# Substitutions in a minibinder against a DciA family protein

An asparagine stands out at one end of the binding site on this DciA family protein from Burkholderiales, offering hydrogen bonds beside a helical surface rich in methionine and leucine. All structures and binding outcomes described here are computed, not measured.

Target sequence: MSITLKTPMNMQQAMHGSPMLAQLMRMAEETRACMAVIRPLLPAALRGAVRPGPMQDGTWCLLIAHTAAAAKLRQLAPALLAALRAKGHEVQTLRFKVQPPPDSKIQEKTRWP

Starting binder sequence: SGPWVFLAEELEELLAAGGPKAVKLLKAVLDGVHKYAKSISREDRRRVLRILQRIIKFKPVKEDPEAMRKIKAVIKLLKKLL

Folding the sequences together gives this model.
Amino acid sequence: MSITLKTPMNMQQAMHGSPMLAQLMRMAEETRACMAVIRPLLPAALRGAVRPGPMQDGTWCLLIAHTAAAAKLRQLAPALLAALRAKGHEVQTLRFKVQPPPDSKIQEKTRWP
Amino acid sequence: SGPWVFLAEELEELLAAGGPKAVKLLKAVLDGVHKYAKSISREDRRRVLRILQRIIKFKPVKEDPEAMRKIKAVIKLLKKLL
Repeated sequence: MSITLKTPMNMQQAMHGSPMLAQLMRMAEETRACMAVIRPLLPAALRGAVRPGPMQDGTWCLLIAHTAAAAKLRQLAPALLAALRAKGHEVQTLRFKVQPPPDSKIQEKTRWP
Repeated sequence: SGPWVFLAEELEELLAAGGPKAVKLLKAVLDGVHKYAKSISREDRRRVLRILQRIIKFKPVKEDPEAMRKIKAVIKLLKKLL
């Protein structure tokens, strides 16, 4: 996502007045781009169990729905890192944190942009 | 979902991962939601509300009085605007 004409005016105004909010948006856009690289590499059974988490200082945290999925994803980490680096992303480390999704109905992640 | 829901979801993930500046970023998001609440769609306000009701339970949030004051105010505002 970028701070262009696609961003609603209320969000553009908020980011203009808040460097911290603008920083959060940039972090979110970066992690979404990285997620687009790795998602096709995940076995279909695991794709629903993985959510992008924050990225800081070359470490990208992936949030995993349950422990069995996390164990399988840790085995994939070298291949995922290689793919990210091949696409030009500066990700040095993947961390996997088990965090079950919130209660009940899980909505599809936002499609903005 | 619009950008406010997207940011709230990212903030929840940052708090869950224990990332730095999570509470400062929360305060910035809360200020934005408070200021622009009426221009956010009703559906997105409902989604942001549900996320904030989970966020308020994180220990770093509970330990920050300003964050607690802000998040309670925004939750109250969003409930009013449902």

That asparagine is target N10, and the 82-residue starting binder meets it with W4 from helix 1 and with Y36 and S39 from helix 2. Helix 1 continues across target M11, L21, L24, M25 and A28 to the strand residues R51 and P54, while helix 2 lies against target M20, L21 and L24. Each candidate is made from the running best, initially the starting design, and compared with it.

Candidate 1. V29N, in binder helix 2, ranks far lower and is dropped. Valine rests against target L21, whereas the asparagine variant cannot be placed on the target with confidence. A likely cause is the cost of taking a polar amide out of water and setting it against a leucine side chain, which offers no hydrogen bond in return.

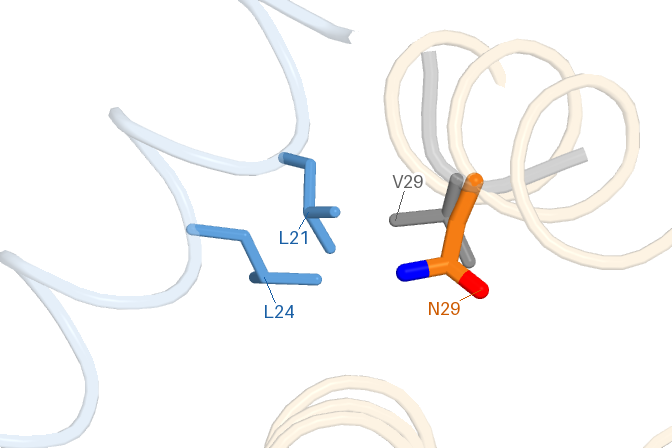
Binder V29N beside target L21 and L24, with the old side chain in gray, the new one in orange and target residues in blue. Dashes in these pictures mark polar contacts in a single prediction; the description keeps to bonds found in a majority of the models.

Candidate 2. W4L, near the start of helix 1, is predicted to impair binding severely. Tryptophan hydrogen-bonds to target N10 and lies against N10, M11, A14 and L21. With leucine the binding mode becomes uncertain, plausibly because both the broad ring and its hydrogen-bond donor are gone. W4 stays.

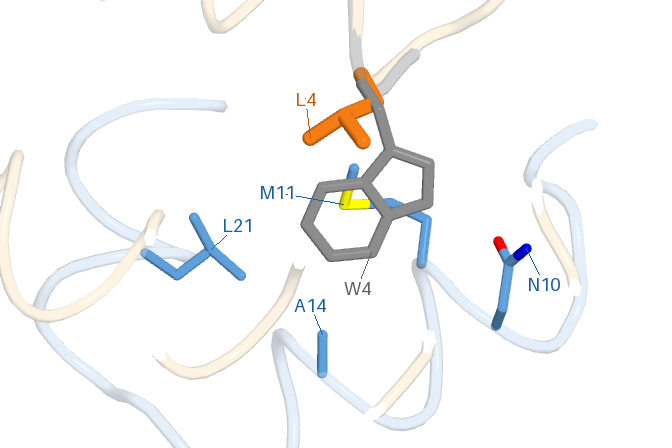
Binder W4L, overlaid on the earlier design's pose, with target N10, M11, A14 and L21.

Candidate 3. L14G, farther along helix 1, is a poorer predicted binder and is set aside. Leucine sits against target P54, which glycine only grazes. Removing the side chain probably costs nonpolar contact, and the flexibility of glycine may also loosen the helix.

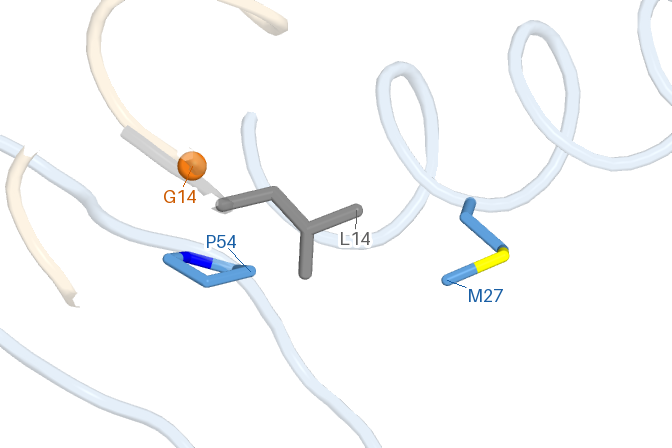
Binder L14G with target M27 and P54.

Candidate 4. L7Y in helix 1 and Y36F in helix 2 together rank much lower, and neither is kept. Binder L7 nestles among target M11, L21, L24 and M25, while Y36 covers target N10, Q13 and A14. The variant has no reliable modelled arrangement. Tyrosine may crowd the space around position 7, or the hydroxyl at position 36 may matter, but the pair cannot separate these explanations.

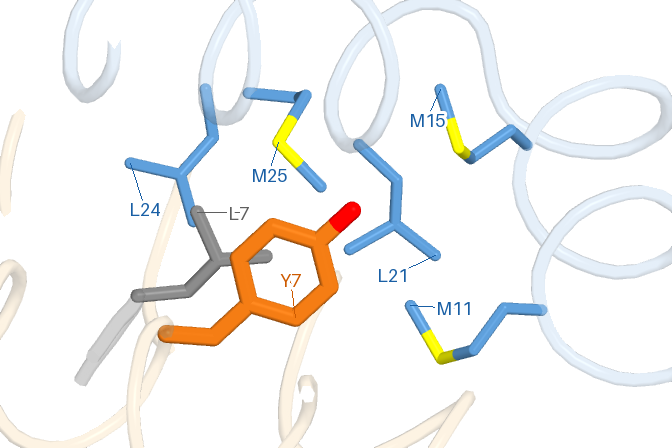
Binder L7Y among target M11, M15, L21, L24 and M25.

Candidate 5. Combining L25I in helix 2 with R54M in helix 3 is predicted to be neutral, so the running best stands. Isoleucine touches target M20 and L24 as leucine does, and binder position 54 makes no lasting target contact in either form. The preserved contacts fit the unchanged ranking.

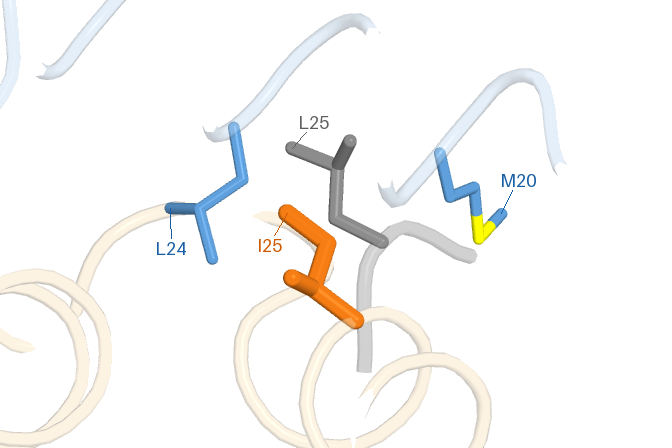
Binder L25I with target M20 and L24.

Candidate 6. P3I, at the head of helix 1, is predicted to be deleterious and is not retained. Proline fits against target P8 and M11, and with isoleucine the binder's placement is in doubt. Both residues are nonpolar, so proline's compact shape or its constraint on the backbone may be what counts.

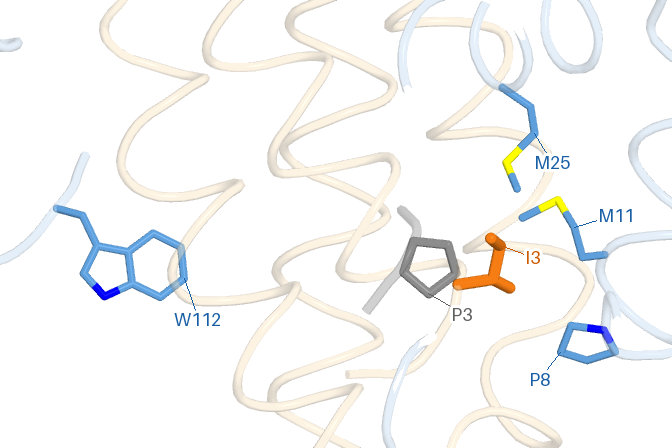
Binder P3I with target P8, M11, M25 and W112.

Candidate 7. W4F is a far poorer predicted binder, and tryptophan again stays. No dependable complex emerges to show whether phenylalanine reaches target M11, A14 or L21, and its ring lacks the NH needed for the hydrogen bond to N10. Taken with W4L, this suggests that neither hydrophobicity nor aromaticity is enough to replace the indole.

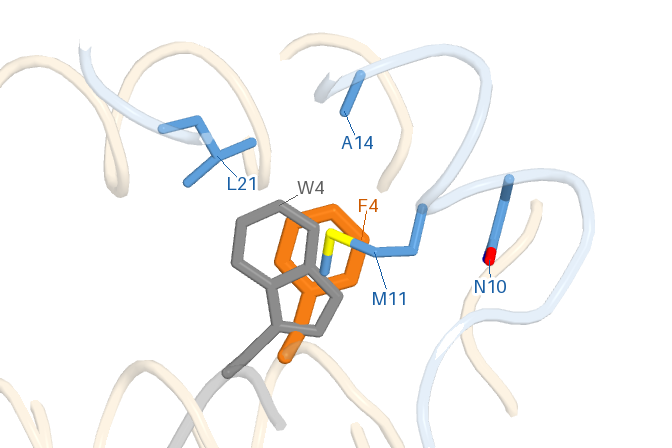
Binder W4F with target N10, M11, A14 and L21.

Candidate 8. A28Y, in binder helix 2, ranks about level with the running best and is not carried forward. Alanine only brushes target S18, M20 and L21, while tyrosine makes fuller contact with M20. There seems to be room for a ring here, though filling it brings no predicted advantage.

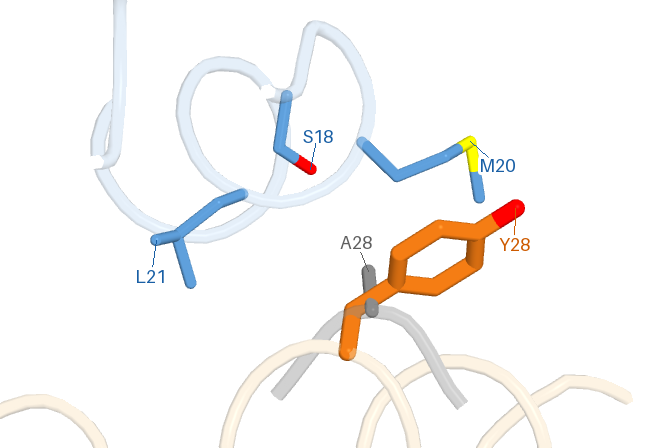
Binder A28Y with target S18, M20 and L21.

Candidate 9. A28M, at the same binder position, ranks lower and is dropped. Methionine also reaches target M20, but the binder shifts. Binder E10 gains contact with target L24, and A16 with target Q99, while W4 and L7 leave target L21 and S39 loses its backbone hydrogen bond to N10. Since the larger tyrosine is tolerated, this displacement is a likelier cause than bulk alone.

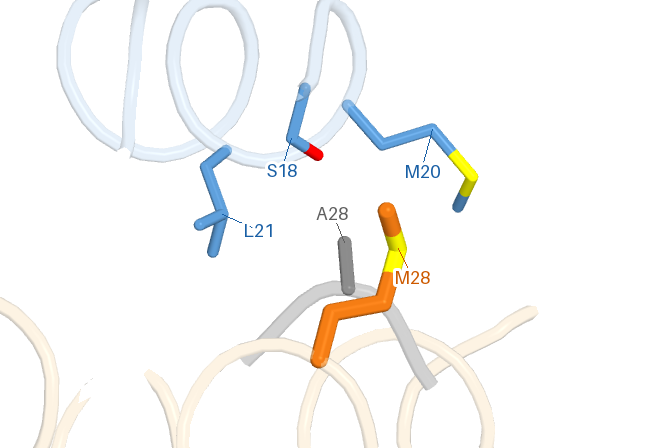
Binder A28M with target S18, M20 and L21.

Candidate 10. E10Y, midway along helix 1, is predicted to improve binding greatly and becomes the running best. Glutamate touches only target A28. Tyrosine spreads over target L24, M27, A28 and T31 and forms a hydrogen bond to T31. This largely nonpolar stretch of helix probably suits an aromatic ring much better than a charged carboxylate, with the threonine accommodating the polar tip.

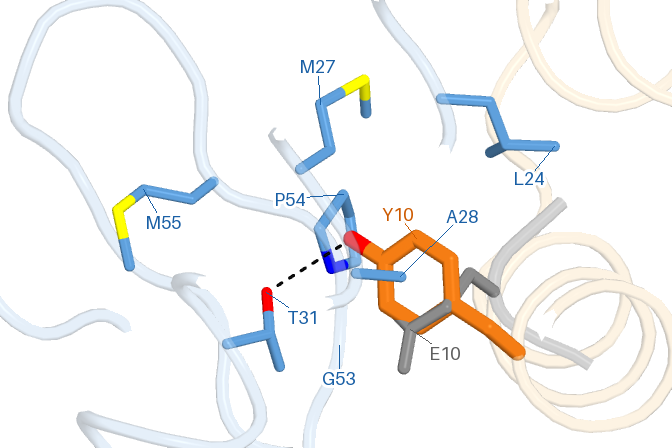
Binder E10Y with target L24, M27, A28, T31 and P54.

Candidate 11. L25I, now paired with K59T in helix 4, ranks far lower, and both are discarded. Position 25 keeps its contacts with target M20 and L24, position 59 has no persistent partner on the target before or after, and binder F58 gains contact with target P102. These contacts do not explain the drop, and neither substitution can be singled out.

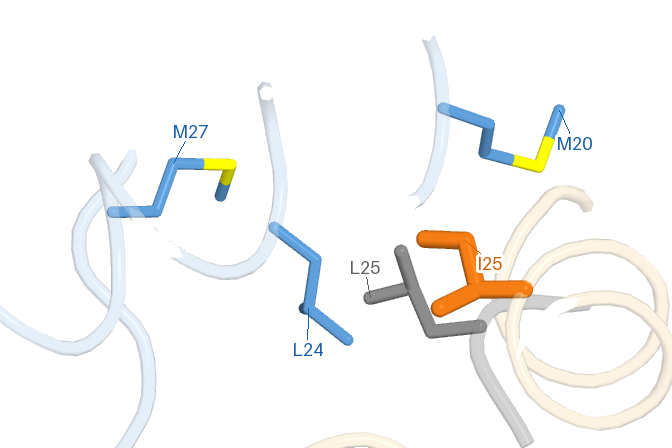
Binder L25I with target M20, L24 and M27.

Candidate 12. L14M in helix 1 and G19H in the following loop give a better predicted binder, and both join E10Y in the running best. Methionine keeps leucine's contact with target P54 and adds M27, while histidine reaches P54 from a position where glycine has no stable contact. Elsewhere, binder A16 gains a backbone hydrogen bond to target K97 and contact with Q99, binder R54 meets target P102, and binder A28 leaves target M20. Fuller coverage around P54 may account for the gain, which belongs to the pair.

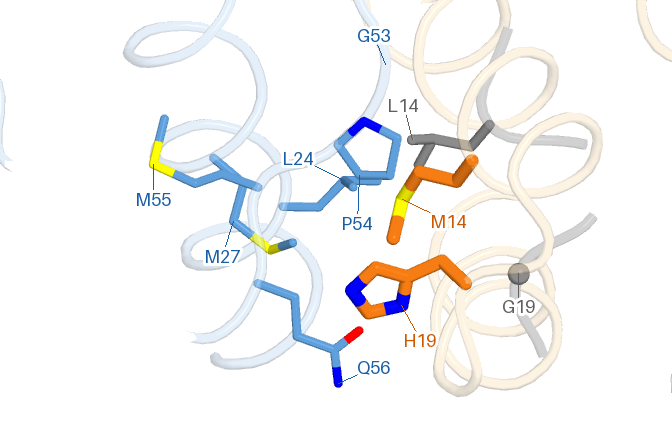
Binder L14M and G19H with target L24, M27, G53, P54, M55 and Q56.

Candidate 13. F6D, in helix 1, is predicted to impair binding and is rejected. Phenylalanine lies across target M25, A28, E29 and R32, whereas aspartate makes only a salt bridge with R32. The charge pair apparently does not repay the loss of the ring's broad packing.

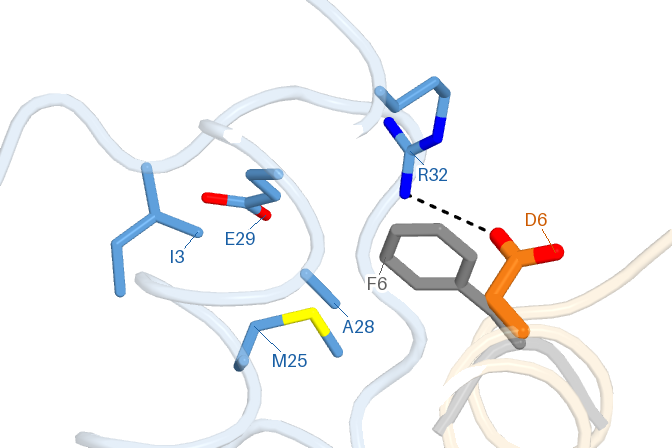
Binder F6D with target M25, A28, E29 and R32.

Candidate 14. F6N also ranks below the running best, which keeps phenylalanine. Asparagine scarcely reaches target R32 and gives up M25, A28 and E29, although binder A28 regains target M20. A loss with this neutral amide suggests that the missing ring matters more than aspartate's charge.

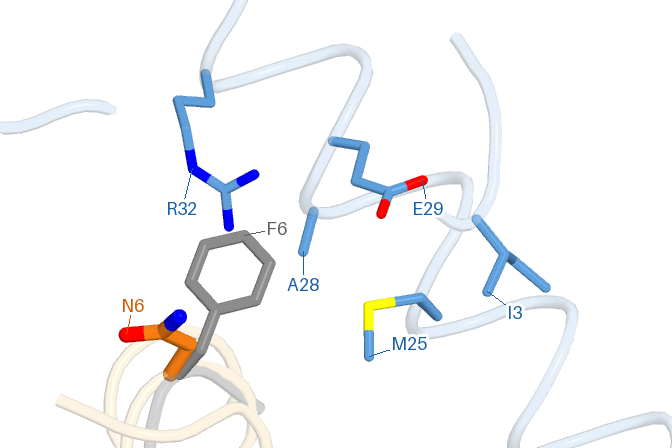
Binder F6N with target M25, A28, E29 and R32.

Candidate 15. F6V is predicted to be deleterious as well and is left behind. Of the ring's partners, valine retains only target R32. Binder Y10 loses its hydrogen bond to target T31, and binder E13 trades its packing and salt bridge with target R51 for contact with P52. All three replacements at position 6 fit the inference that it needs a large side chain, since a small one falls short even when nonpolar.

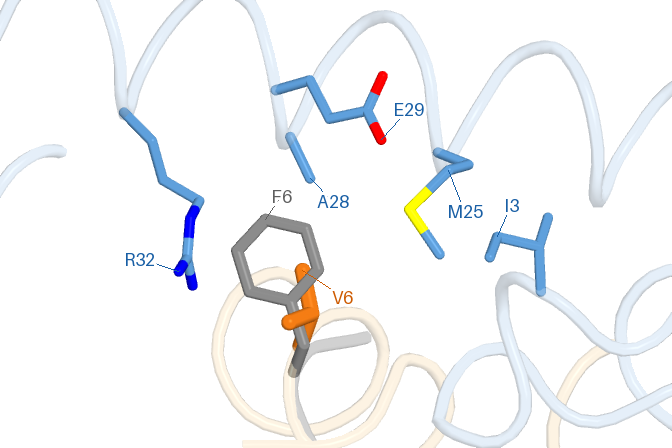
Binder F6V with target M25, A28, E29 and R32.

Candidate 16. L25Y leaves predicted binding essentially unchanged, so leucine remains. Tyrosine keeps target M20 and L24, adds M27 and hydrogen-bonds to Q23, while binder A28 again touches target M20. The contacts do not show why these additions bring no benefit, though a hydrogen bond that merely replaces one to water is often worth little.

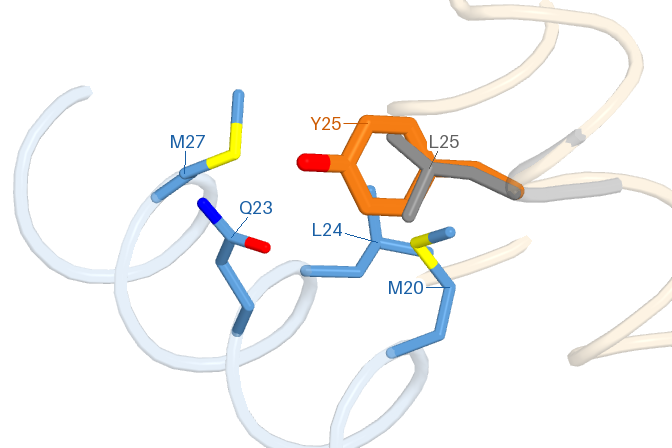
Binder L25Y with target M20, Q23, L24 and M27.

Candidate 17. E13R, in helix 1, ranks higher and enters the running best. Glutamate lies against target R51 and L63 and forms a salt bridge with R51. Arginine keeps L63, rests on target P52 and hydrogen-bonds to its backbone, while binder Y10 loses its hydrogen bond to target T31. A long side chain that donates to a backbone carbonyl appears to suit this strand better than the original charge pair.

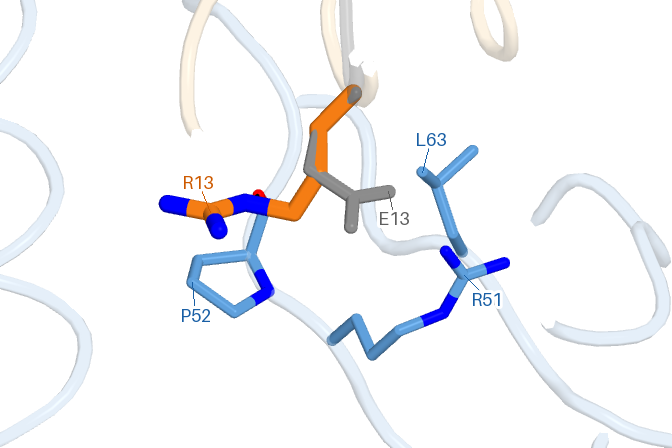
Binder E13R with target R51, P52 and L63.

Candidate 18. A17S, at the end of helix 1, together with L25I yields a poorer predicted binder, and neither is adopted. Serine preserves alanine's contacts with target P54 and C61 and the backbone hydrogen bond to R95. Isoleucine keeps target M20 and L24 but misses M27, which leucine reaches in this design. Either that loss or a hydroxyl in a nonpolar spot could be responsible.

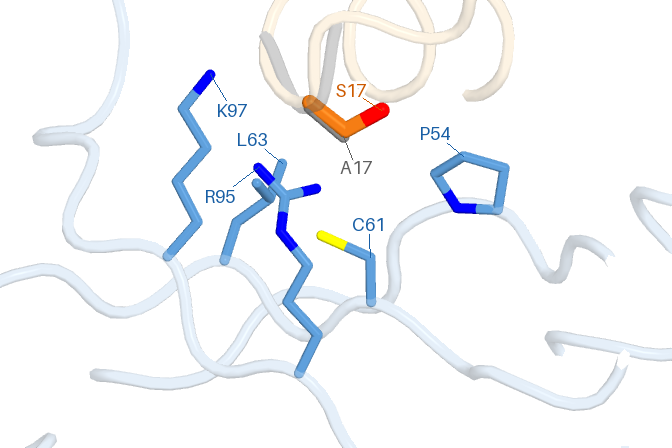
Binder A17S with target P54, C61, L63, R95 and K97.

The best design overall is candidate 17, which carries E10Y, E13R, L14M and G19H. It ranks far higher than the start, and its interface is predicted with confidence.

Final binder sequence: SGPWVFLAEYLERMLAAGHPKAVKLLKAVLDGVHKYAKSISREDRRRVLRILQRIIKFKPVKEDPEAMRKIKAVIKLLKKLL

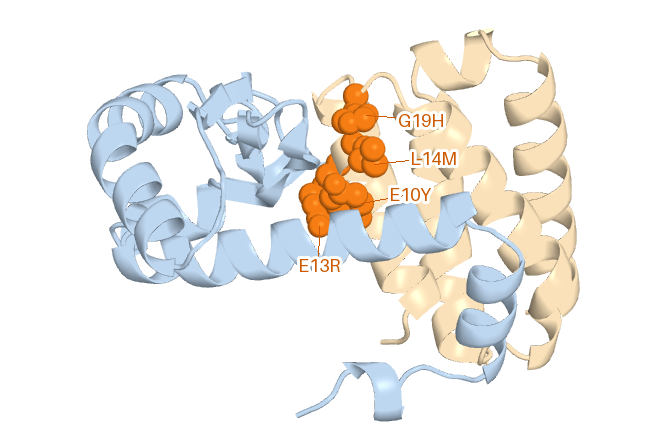
The final complex, with the target in pale blue, the binder in pale orange and the side chains that differ from the start as orange spheres.

The predictions favor a binder whose first helix carries most of the interface, from target N10 across the methionine-rich surface to the strands around P54. At the near end they favor proline at binder position 3, tryptophan at 4 and a broad side chain such as phenylalanine at 6. Tyrosine at 10, covering target L24, M27, A28 and T31, gives the largest predicted gain, and its packing persists in the best design although its hydrogen bond does not. Toward the strands, the preferred residues are arginine at 13 and the jointly tested methionine at 14 and histidine at 19, with binder A16 and A17 making backbone hydrogen bonds to target K97 and R95.

On helix 2, the predictions favor nonpolar valine at position 29 against target L21, and the best design keeps Y36 and S39 beside target N10. Tyrosine is tolerated at binder positions 25 and 28 without benefit. Binder L7, A17 and Y36 are worth retaining, though each is tested only alongside another substitution, and L25I is neutral in one pairing and part of a loss in the others. The predictions argue against shrinking W4 or F6, and against isoleucine at 3, glycine at 14, methionine at 28 and asparagine at 29. Overall, they favor close coverage of the target's nonpolar surface by helix 1 that leaves the contacts at target N10 and L21 intact.